# Reading an antibody interface with a bacterial XRE regulator

Our target is a bacterial XRE family transcriptional regulator: MSEDWAAVAKAINERLTELGLNQRELAERSNIALSIVRELRGNTVQRRRSGRTLEALSVALGWHPRHLAAVLLGHNPPAPDDPIDYGGDGVPARLAAIEDHLREITKRLDELTAAIERSNRGK

We start from this antibody Fv, its heavy chain (HC) and light chain (LC) each numbered sequentially: VH: QVQLVQSGAEVKKPGASVKVSCKASGYIINSRILNWVRQAPGQGLEWMGEIELKYDYSYYDEKFQGRVTMTRDTSISTAYMELSRLRSDDTAVYYCARLLLTYFENKEYWGQGTTVTVSS VL: DIQMTQSPSFLSASVGDRVTITCRASQSAYNFVAWYQQKPEKAPKRLIYKATNLDSGVPSRFSGSGSGTEFTLTISSLQPEDFATYYCQQDYSSSITFGQGTKLEIK

Structure prediction before any mutation:
Amino acid sequence: MSEDWAAVAKAINERLTELGLNQRELAERSNIALSIVRELRGNTVQRRRSGRTLEALSVALGWHPRHLAAVLLGHNPPAPDDPIDYGGDGVPARLAAIEDHLREITKRLDELTAAIERSNRGK
Amino acid sequence: QVQLVQSGAEVKKPGASVKVSCKASGYIINSRILNWVRQAPGQGLEWMGEIELKYDYSYYDEKFQGRVTMTRDTSISTAYMELSRLRSDDTAVYYCARLLLTYFENKEYWGQGTTVTVSS
Amino acid sequence: DIQMTQSPSFLSASVGDRVTITCRASQSAYNFVAWYQQKPEKAPKRLIYKATNLDSGVPSRFSGSGSGTEFTLTISSLQPEDFATYYCQQDYSSSITFGQGTKLEIK
């Protein structure tokens, strides 16, 4: 069973051009380090990436979560609407990431509110 | 409002090193990608590299590989660019810039520039 | 990496003129091209991103076109504040690269 990392790189590069996203925007959307995105785009590193990494990139590229994993194994990728079997690891990780993002948004809003209140008091 | 504030002008001799700082201020501070761009007098813009602040990962243009080091100190929201073995043709204004569009913002931010003069 | 070649290097024009600056990529940059304006003693300011999109607050007399290897910045009716140096920039490849610049001077 061979893994086709060249096919993964090709899929990522073609999809980036389809969506009009550069590699820096992909790293931001996926919350995957830019170094990993660069390595996968270029197929320049002899290191495997986790299924979670491929899943995060697939979702950030507007694909089914298993899309890049399927490409890696030479399988037809699932359609975006196809059923998802998370296997128990995908959903909790995504919920945790969403919760962290919401927490950061809330923190920023609280800081803004406090700054506004200090400004109003100075008058 | 977000600002990138750079360290002051520097005069260096050939063979020395220079370290320019870039401090982010304002409420939109995060672990993002920061770019370094320089401009020699009367010349065009030259990208030097980038640092990914969250992961402390840097990527340099080939021209500067081996002479440039980009670092950060997230506790004070500050990035650094150090250029070693300076030559007279390294005389330039050095900018830090945030070029990435994000969910919260679609603006670029540039520092005011740091003039580095290399002369004997 | 992708080299960006601008032309012309210098352009002399009058207020009210239509001006066009071109940029050629050494290989396809698709639509990952931006245009910058720089005035003396100031940092560059982005005008256009992803080849054709006007940045926020940029006057509608500026427009961008092109894809692949050829890109154009157009100023439809030149204003006094538009005399500056203009750069194209690509960020499709691993490195960001700029064109050499076009200095736009008053005639």

Every structure and binding outcome here is a computer prediction, not a measurement.

## CDR-L3 and the heavy-chain loops

We begin with HC p.Asn30Thr/HC p.Arg32His/LC p.Ser94Asp, and computed binding goes down. Beforehand, HC Asn30 has no steady partner, HC Arg32 grazes target Glu28, and the LC Ser94 backbone hydrogen-bonds to target Arg24. The variant cannot be placed reliably, and we cannot blame any one substitution. The starting antibody remains our working design.

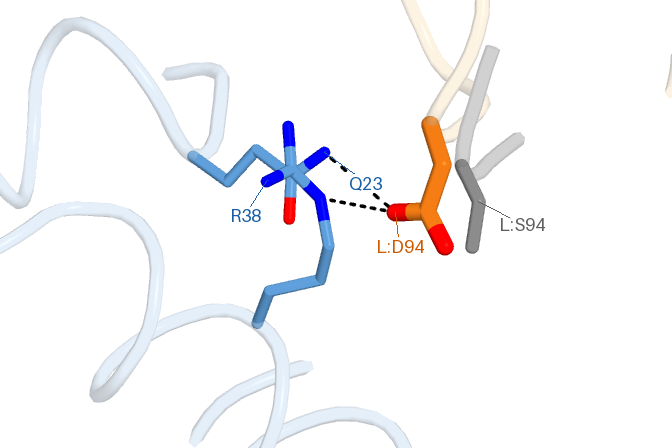
LC p.Ser94Asp near target Gln23 and Arg38, with the old side chain gray, the new one orange and the target blue. Each close-up shows one of several predicted models, with close polar atoms joined by dashes; the text counts only contacts that most of the models share.

Next, LC p.Asp91Tyr sharply reduces predicted binding. This CDR-L3 aspartate sits against target Asn22 and hydrogen-bonds to it. With tyrosine, no convincing complex emerges, perhaps because the ring crowds a site suited to a short polar group.

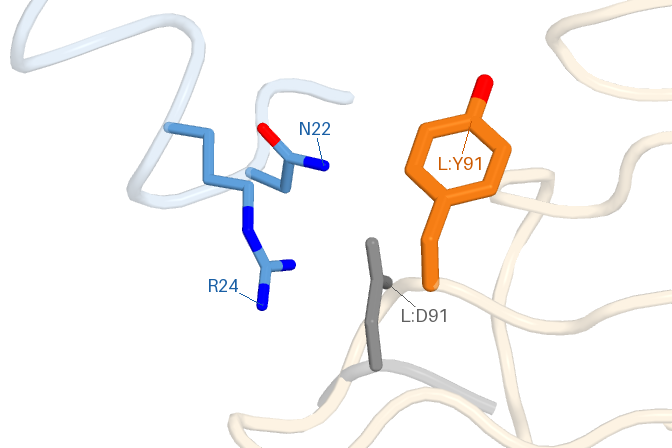
LC p.Asp91Tyr beside target Asn22 and Arg24.

With HC p.Ile29Gln/HC p.Tyr55Leu/HC p.Tyr59Gln, the antibody is predicted to bind more weakly. HC Ile29 makes no lasting contact, but in CDR-H2, Tyr55 rests on target Ala33 and Tyr59 on target Arg38. Losing those rings is a plausible cost, though the substitutions come together and their new contacts are uncertain.

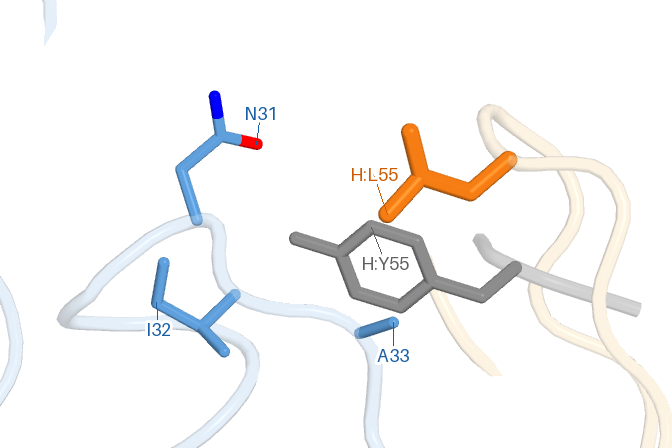
HC p.Tyr55Leu beside target Asn31, Ile32 and Ala33.

Back in CDR-L3, LC p.Tyr92Asn sends computed binding far down. The tyrosine lies against target Thr17 while its backbone hydrogen-bonds to target Arg41. Asparagine could offer the same backbone, so I suspect the missing ring, although we have no dependable structure to check.

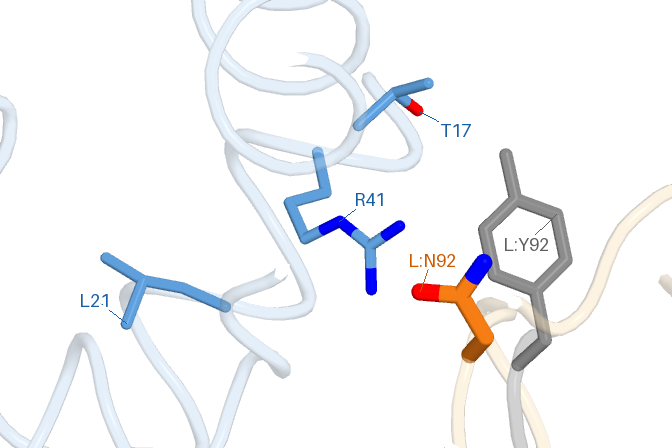
LC p.Tyr92Asn with target Thr17, Leu21 and Arg41.

One position along, LC p.Ser93Leu reduces predicted binding. Serine only brushes target Gln23 and Arg24, and the leucine variant has no clear placement. The contacts do not explain this loss.

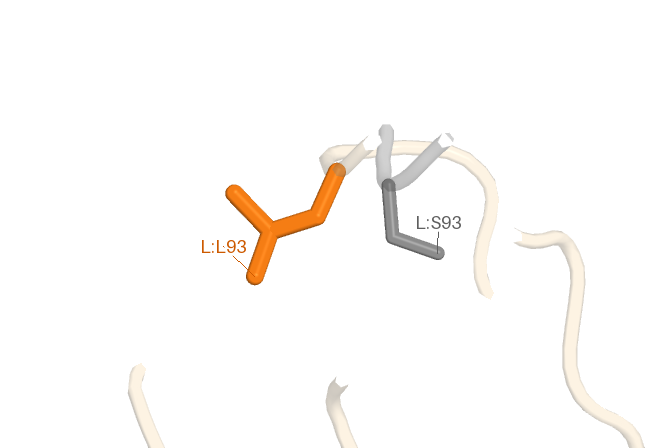
LC p.Ser93Leu, with no target residue close enough to draw.

In CDR-H3 we come to HC p.Leu100Glu, and computed binding falls. Leucine lies across target Arg24, Glu25 and Glu28. Where glutamate would settle is unclear, but repulsion from those acidic residues could outweigh any attraction to the arginine.

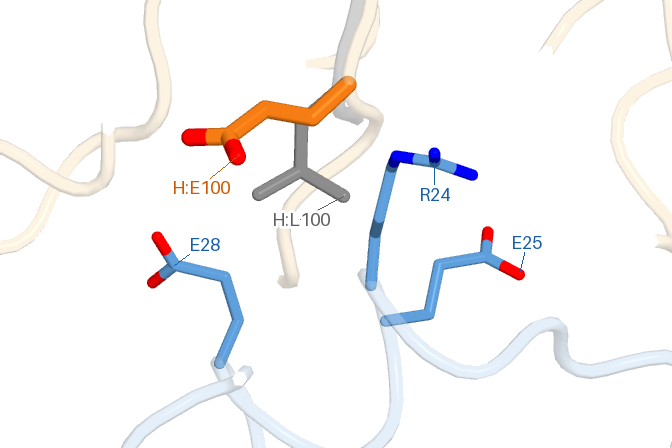
HC p.Leu100Glu near target Arg24, Glu25 and Glu28.

At the same position, HC p.Leu100Phe leaves predicted binding essentially unchanged. Phenylalanine keeps only a light touch on target Arg24, so leucine's broader packing seems dispensable. That suggests glutamate's trouble is its charge. We keep leucine.

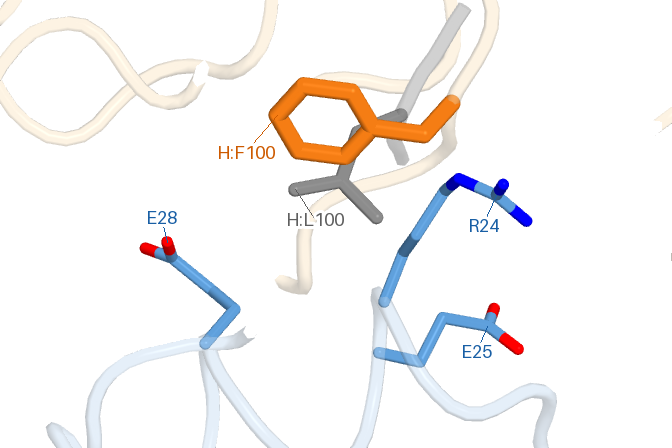
HC p.Leu100Phe near target Arg24, Glu25 and Glu28.

Moving to CDR-H1, HC p.Ile33Glu is predicted to bind much more weakly. Isoleucine nestles against target Arg24 and Leu34, whereas glutamate yields no trustworthy arrangement. Burying a charge beside that leucine is probably costly, even with an arginine nearby. Our working design is still the original.

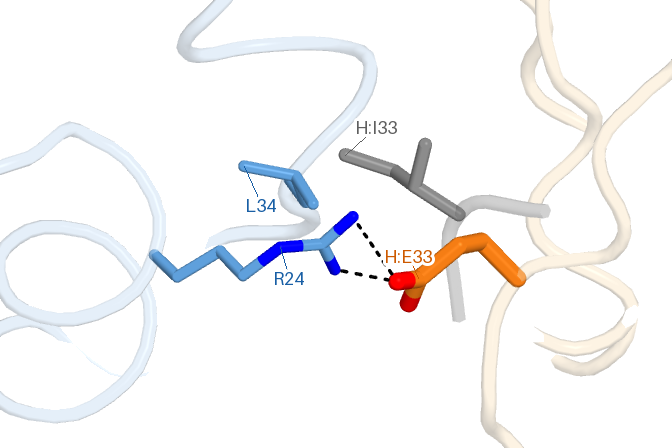
HC p.Ile33Glu beside target Arg24 and Leu34.

## The light chain, around target Gly20 to Arg24

The next step is LC p.Ser94Asn, and predicted binding improves. Asparagine keeps serine's backbone hydrogen bond to target Arg24. It adds side-chain hydrogen bonds to target Gln23 and Arg38, along with packing and a backbone bond to that same Arg38. The longer amide, both donor and acceptor, seems to reach partners that serine cannot.

Elsewhere, HC Tyr57 now meets target Leu34, HC Arg98 forms a salt bridge with target Glu28, and the LC Asp91 backbone bonds to target Arg24. LC Asp91 gives up its packing against target Asn22, and LC Tyr92 its bond to target Arg41. We carry LC Asn94 into the working design.

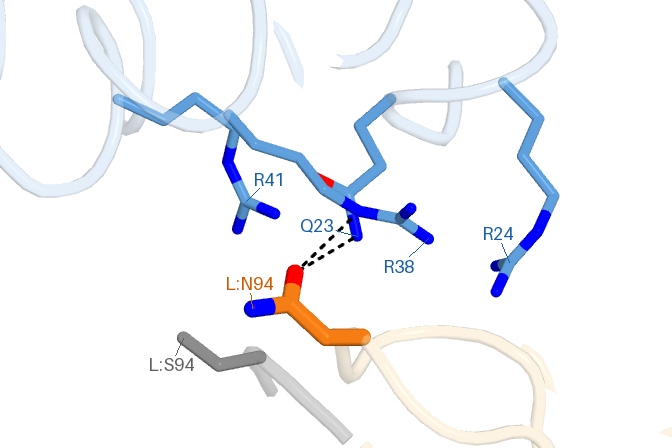
LC p.Ser94Asn among target Gln23, Arg24, Arg38 and Arg41.

On this new background, LC p.Asp91Tyr comes up again, and computed binding drops steeply. Aspartate here hydrogen-bonds to target Asn22 and, through its backbone, to target Arg24. Tyrosine again leaves the complex unresolved, strengthening the case for a compact polar residue.

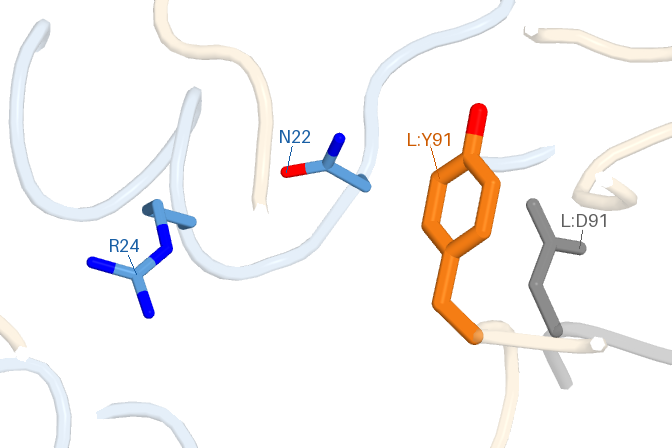
LC p.Asp91Tyr with target Asn22 and Arg24.

Now take HC p.Ile28Thr/LC p.Phe32Asn/LC p.Asn94Ser: predicted binding is greatly reduced. In the working design, HC Ile28 touches target Ala115, and LC Phe32 covers target Gly20, Leu21 and Asn22. This step makes both hydrophobic residues polar and also undoes our gain at LC position 94. Any of these could contribute, and the variant has no reliable bound structure.

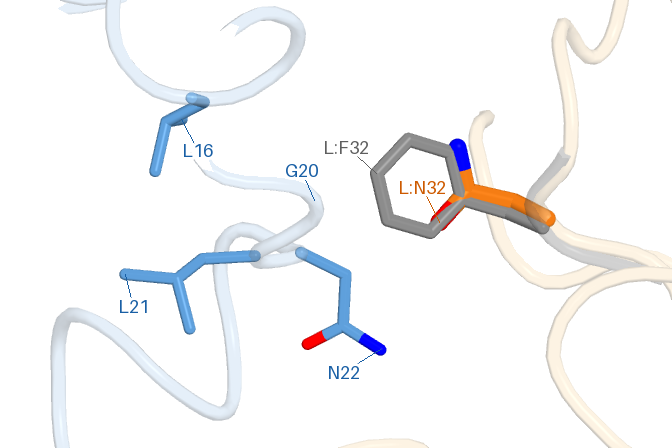
LC p.Phe32Asn, laid onto the earlier design's pose, near target Leu16, Gly20, Leu21 and Asn22.

With LC p.Asn31Ile, in CDR-L1, computed binding goes up. Asparagine has no consistent target contact, and isoleucine just grazes target Gly20. It might help support the loop between LC Tyr30 and Phe32, but so faint a contact does not explain the gain. LC Ile31 joins the working design.

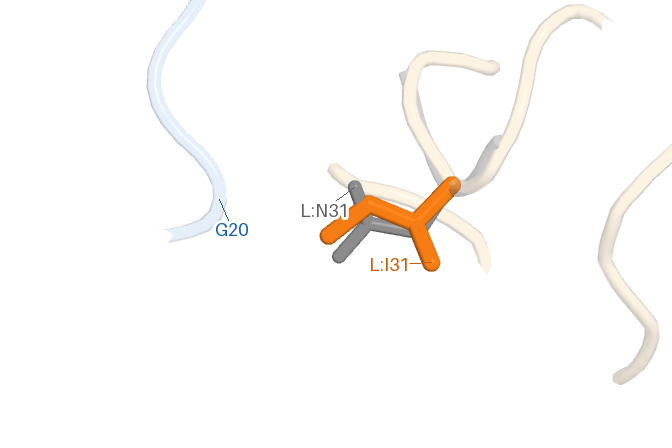
LC p.Asn31Ile near target Gly20, with the old binder laid onto the new pose.

## Both chains, around target Arg24 to Arg38

HC p.Ile33Val removes a single methylene, and the antibody is predicted to bind more weakly. In the current working design, isoleucine packs against target Arg24 and Glu28, with a backbone hydrogen bond to the latter. Valine merely skims target Leu34.

The binder also shifts, losing HC Glu50's packing against target Arg24, HC Tyr55's bond to the target Asn31 backbone, and HC Arg98's bridge to target Glu28. Together with the glutamate result, this suggests that both size and hydrophobicity matter here. Isoleucine stays.

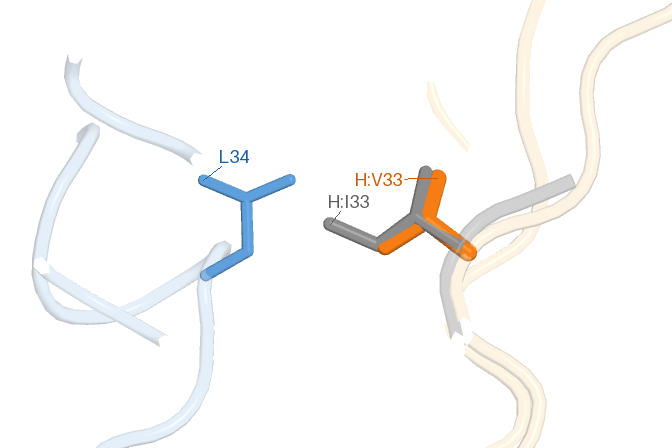
HC p.Ile33Val near target Leu34, with the old binder laid onto the new pose.

For HC p.Arg32Tyr/HC p.Glu50Trp/LC p.Tyr92Trp, predicted binding is reduced. HC position 32 loses its glancing contact with target Glu28. HC position 50 trades salt bridges to target Arg24 and Arg38 for packing against target Leu34. Where LC Tyr92 only brushes target Gln23 and Arg41, tryptophan spreads over target Asn13, Leu16 and Thr17 and makes a backbone bond to Arg41.

As the binder moves, HC Ile33 gains target Leu34 and HC Glu52 bonds to the target Ser35 backbone, while HC Ile33, Arg98 and Leu100 lose interactions with target Glu28. My reading is that extra packing may not repay the lost charge pairs, though no substitution is isolated. We keep none.

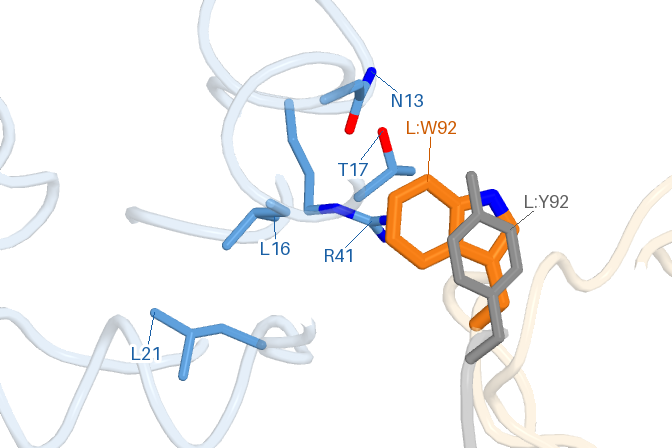
LC p.Tyr92Trp among target Asn13, Leu16, Thr17, Leu21 and Arg41.

Over in CDR-L2, LC p.Lys50Tyr takes computed binding down a long way. Lysine hydrogen-bonds to the target Gly20 backbone and forms a salt bridge with target Glu25. Tyrosine gives no well-defined complex, plausibly because a neutral ring cannot replace that flexible positive charge.

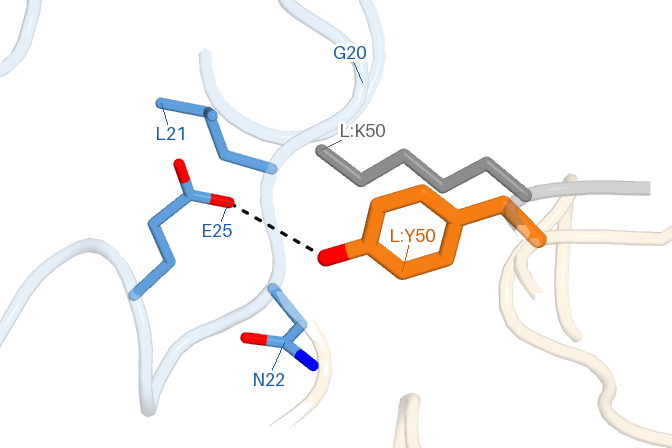
LC p.Lys50Tyr near target Gly20, Leu21, Asn22 and Glu25.

With HC p.Glu52Asp/HC p.Tyr57Asp/HC p.Leu101Ile, the antibody is predicted to bind more tightly. HC Asp52 keeps glutamate's packing against target Leu34 and the bond to its backbone, but lets go of target Ala33. HC Asp57 gives up tyrosine's contacts with target Leu34 and Arg38, stays against target Ser35 and now hydrogen-bonds to it. HC Ile101 packs against target Glu25, which leucine hardly reaches.

The binder shifts here too. HC Arg32 gains hydrogen bonds to the backbones of target Ala27 and Ile32, and HC Tyr55 to target Asn31. Gone are the HC Ile33 bond and HC Arg98 bridge to target Glu28, and HC Glu50's packing against target Arg24. Shorter CDR-H2 side chains may let the heavy chain seat better, but the credit belongs to the set, which we keep whole.

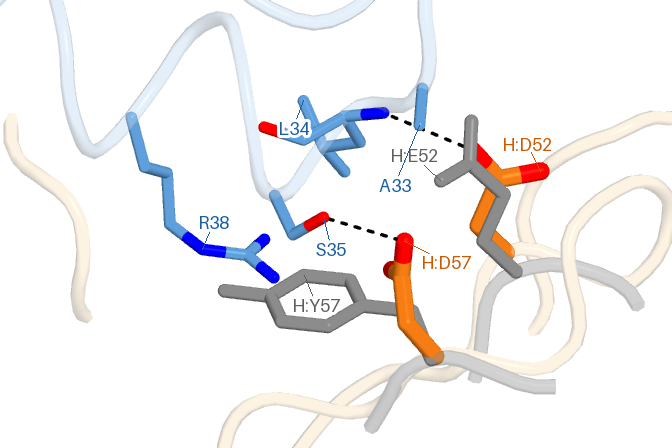
HC p.Glu52Asp/HC p.Tyr57Asp near target Ala33, Leu34, Ser35 and Arg38, with the old binder laid onto the new pose.

## The whole interface

Our best design overall carries HC p.Glu52Asp/HC p.Tyr57Asp/HC p.Leu101Ile/LC p.Asn31Ile/LC p.Ser94Asn. It is predicted to bind far more tightly than the start, with moderate confidence in the modelled interface.

Here is its sequence: VH: QVQLVQSGAEVKKPGASVKVSCKASGYIINSRILNWVRQAPGQGLEWMGEIDLKYDDSYYDEKFQGRVTMTRDTSISTAYMELSRLRSDDTAVYYCARLLITYFENKEYWGQGTTVTVSS VL: DIQMTQSPSFLSASVGDRVTITCRASQSAYIFVAWYQQKPEKAPKRLIYKATNLDSGVPSRFSGSGSGTEFTLTISSLQPEDFATYYCQQDYSNSITFGQGTKLEIK

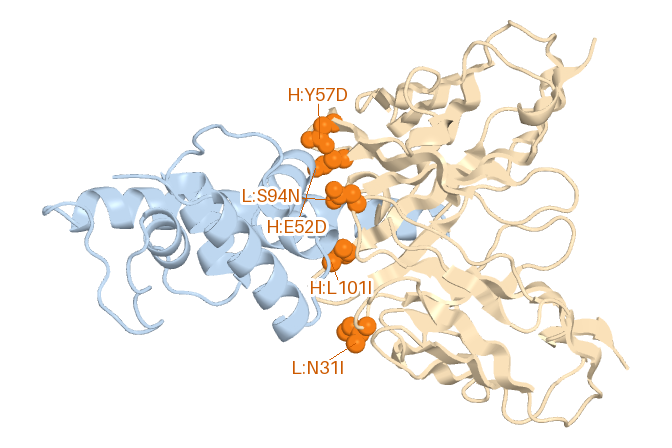
The whole final complex, with the target pale blue, the binder pale orange and side chains that differ from the start as orange spheres.

So what does this target want? On the light chain, the predictions favor compact polar residues in CDR-L3: Asp91 for target Asn22, and Asn94 for target Gln23 and Arg38. They favor LC Lys50 opposite target Glu25, isoleucine at LC 31, and aromatic cover from LC Tyr92, and probably Phe32, around target Thr17.

On the heavy chain, they favor a full-sized hydrophobic Ile33 against target Arg24 and Leu34. With evidence only from combined substitutions, they also favor HC Glu50 pairing with target Arg24 and Arg38, rings at HC 55 and 59, short aspartates at HC 52 and 57 beside target Leu34 and Ser35, and isoleucine at HC 101.

They disfavor bulk at LC 91 or 93, removing the LC 92 ring or the LC 50 charge, trimming HC 33, and placing glutamate at HC 33 or 100, even with target Arg24 close by.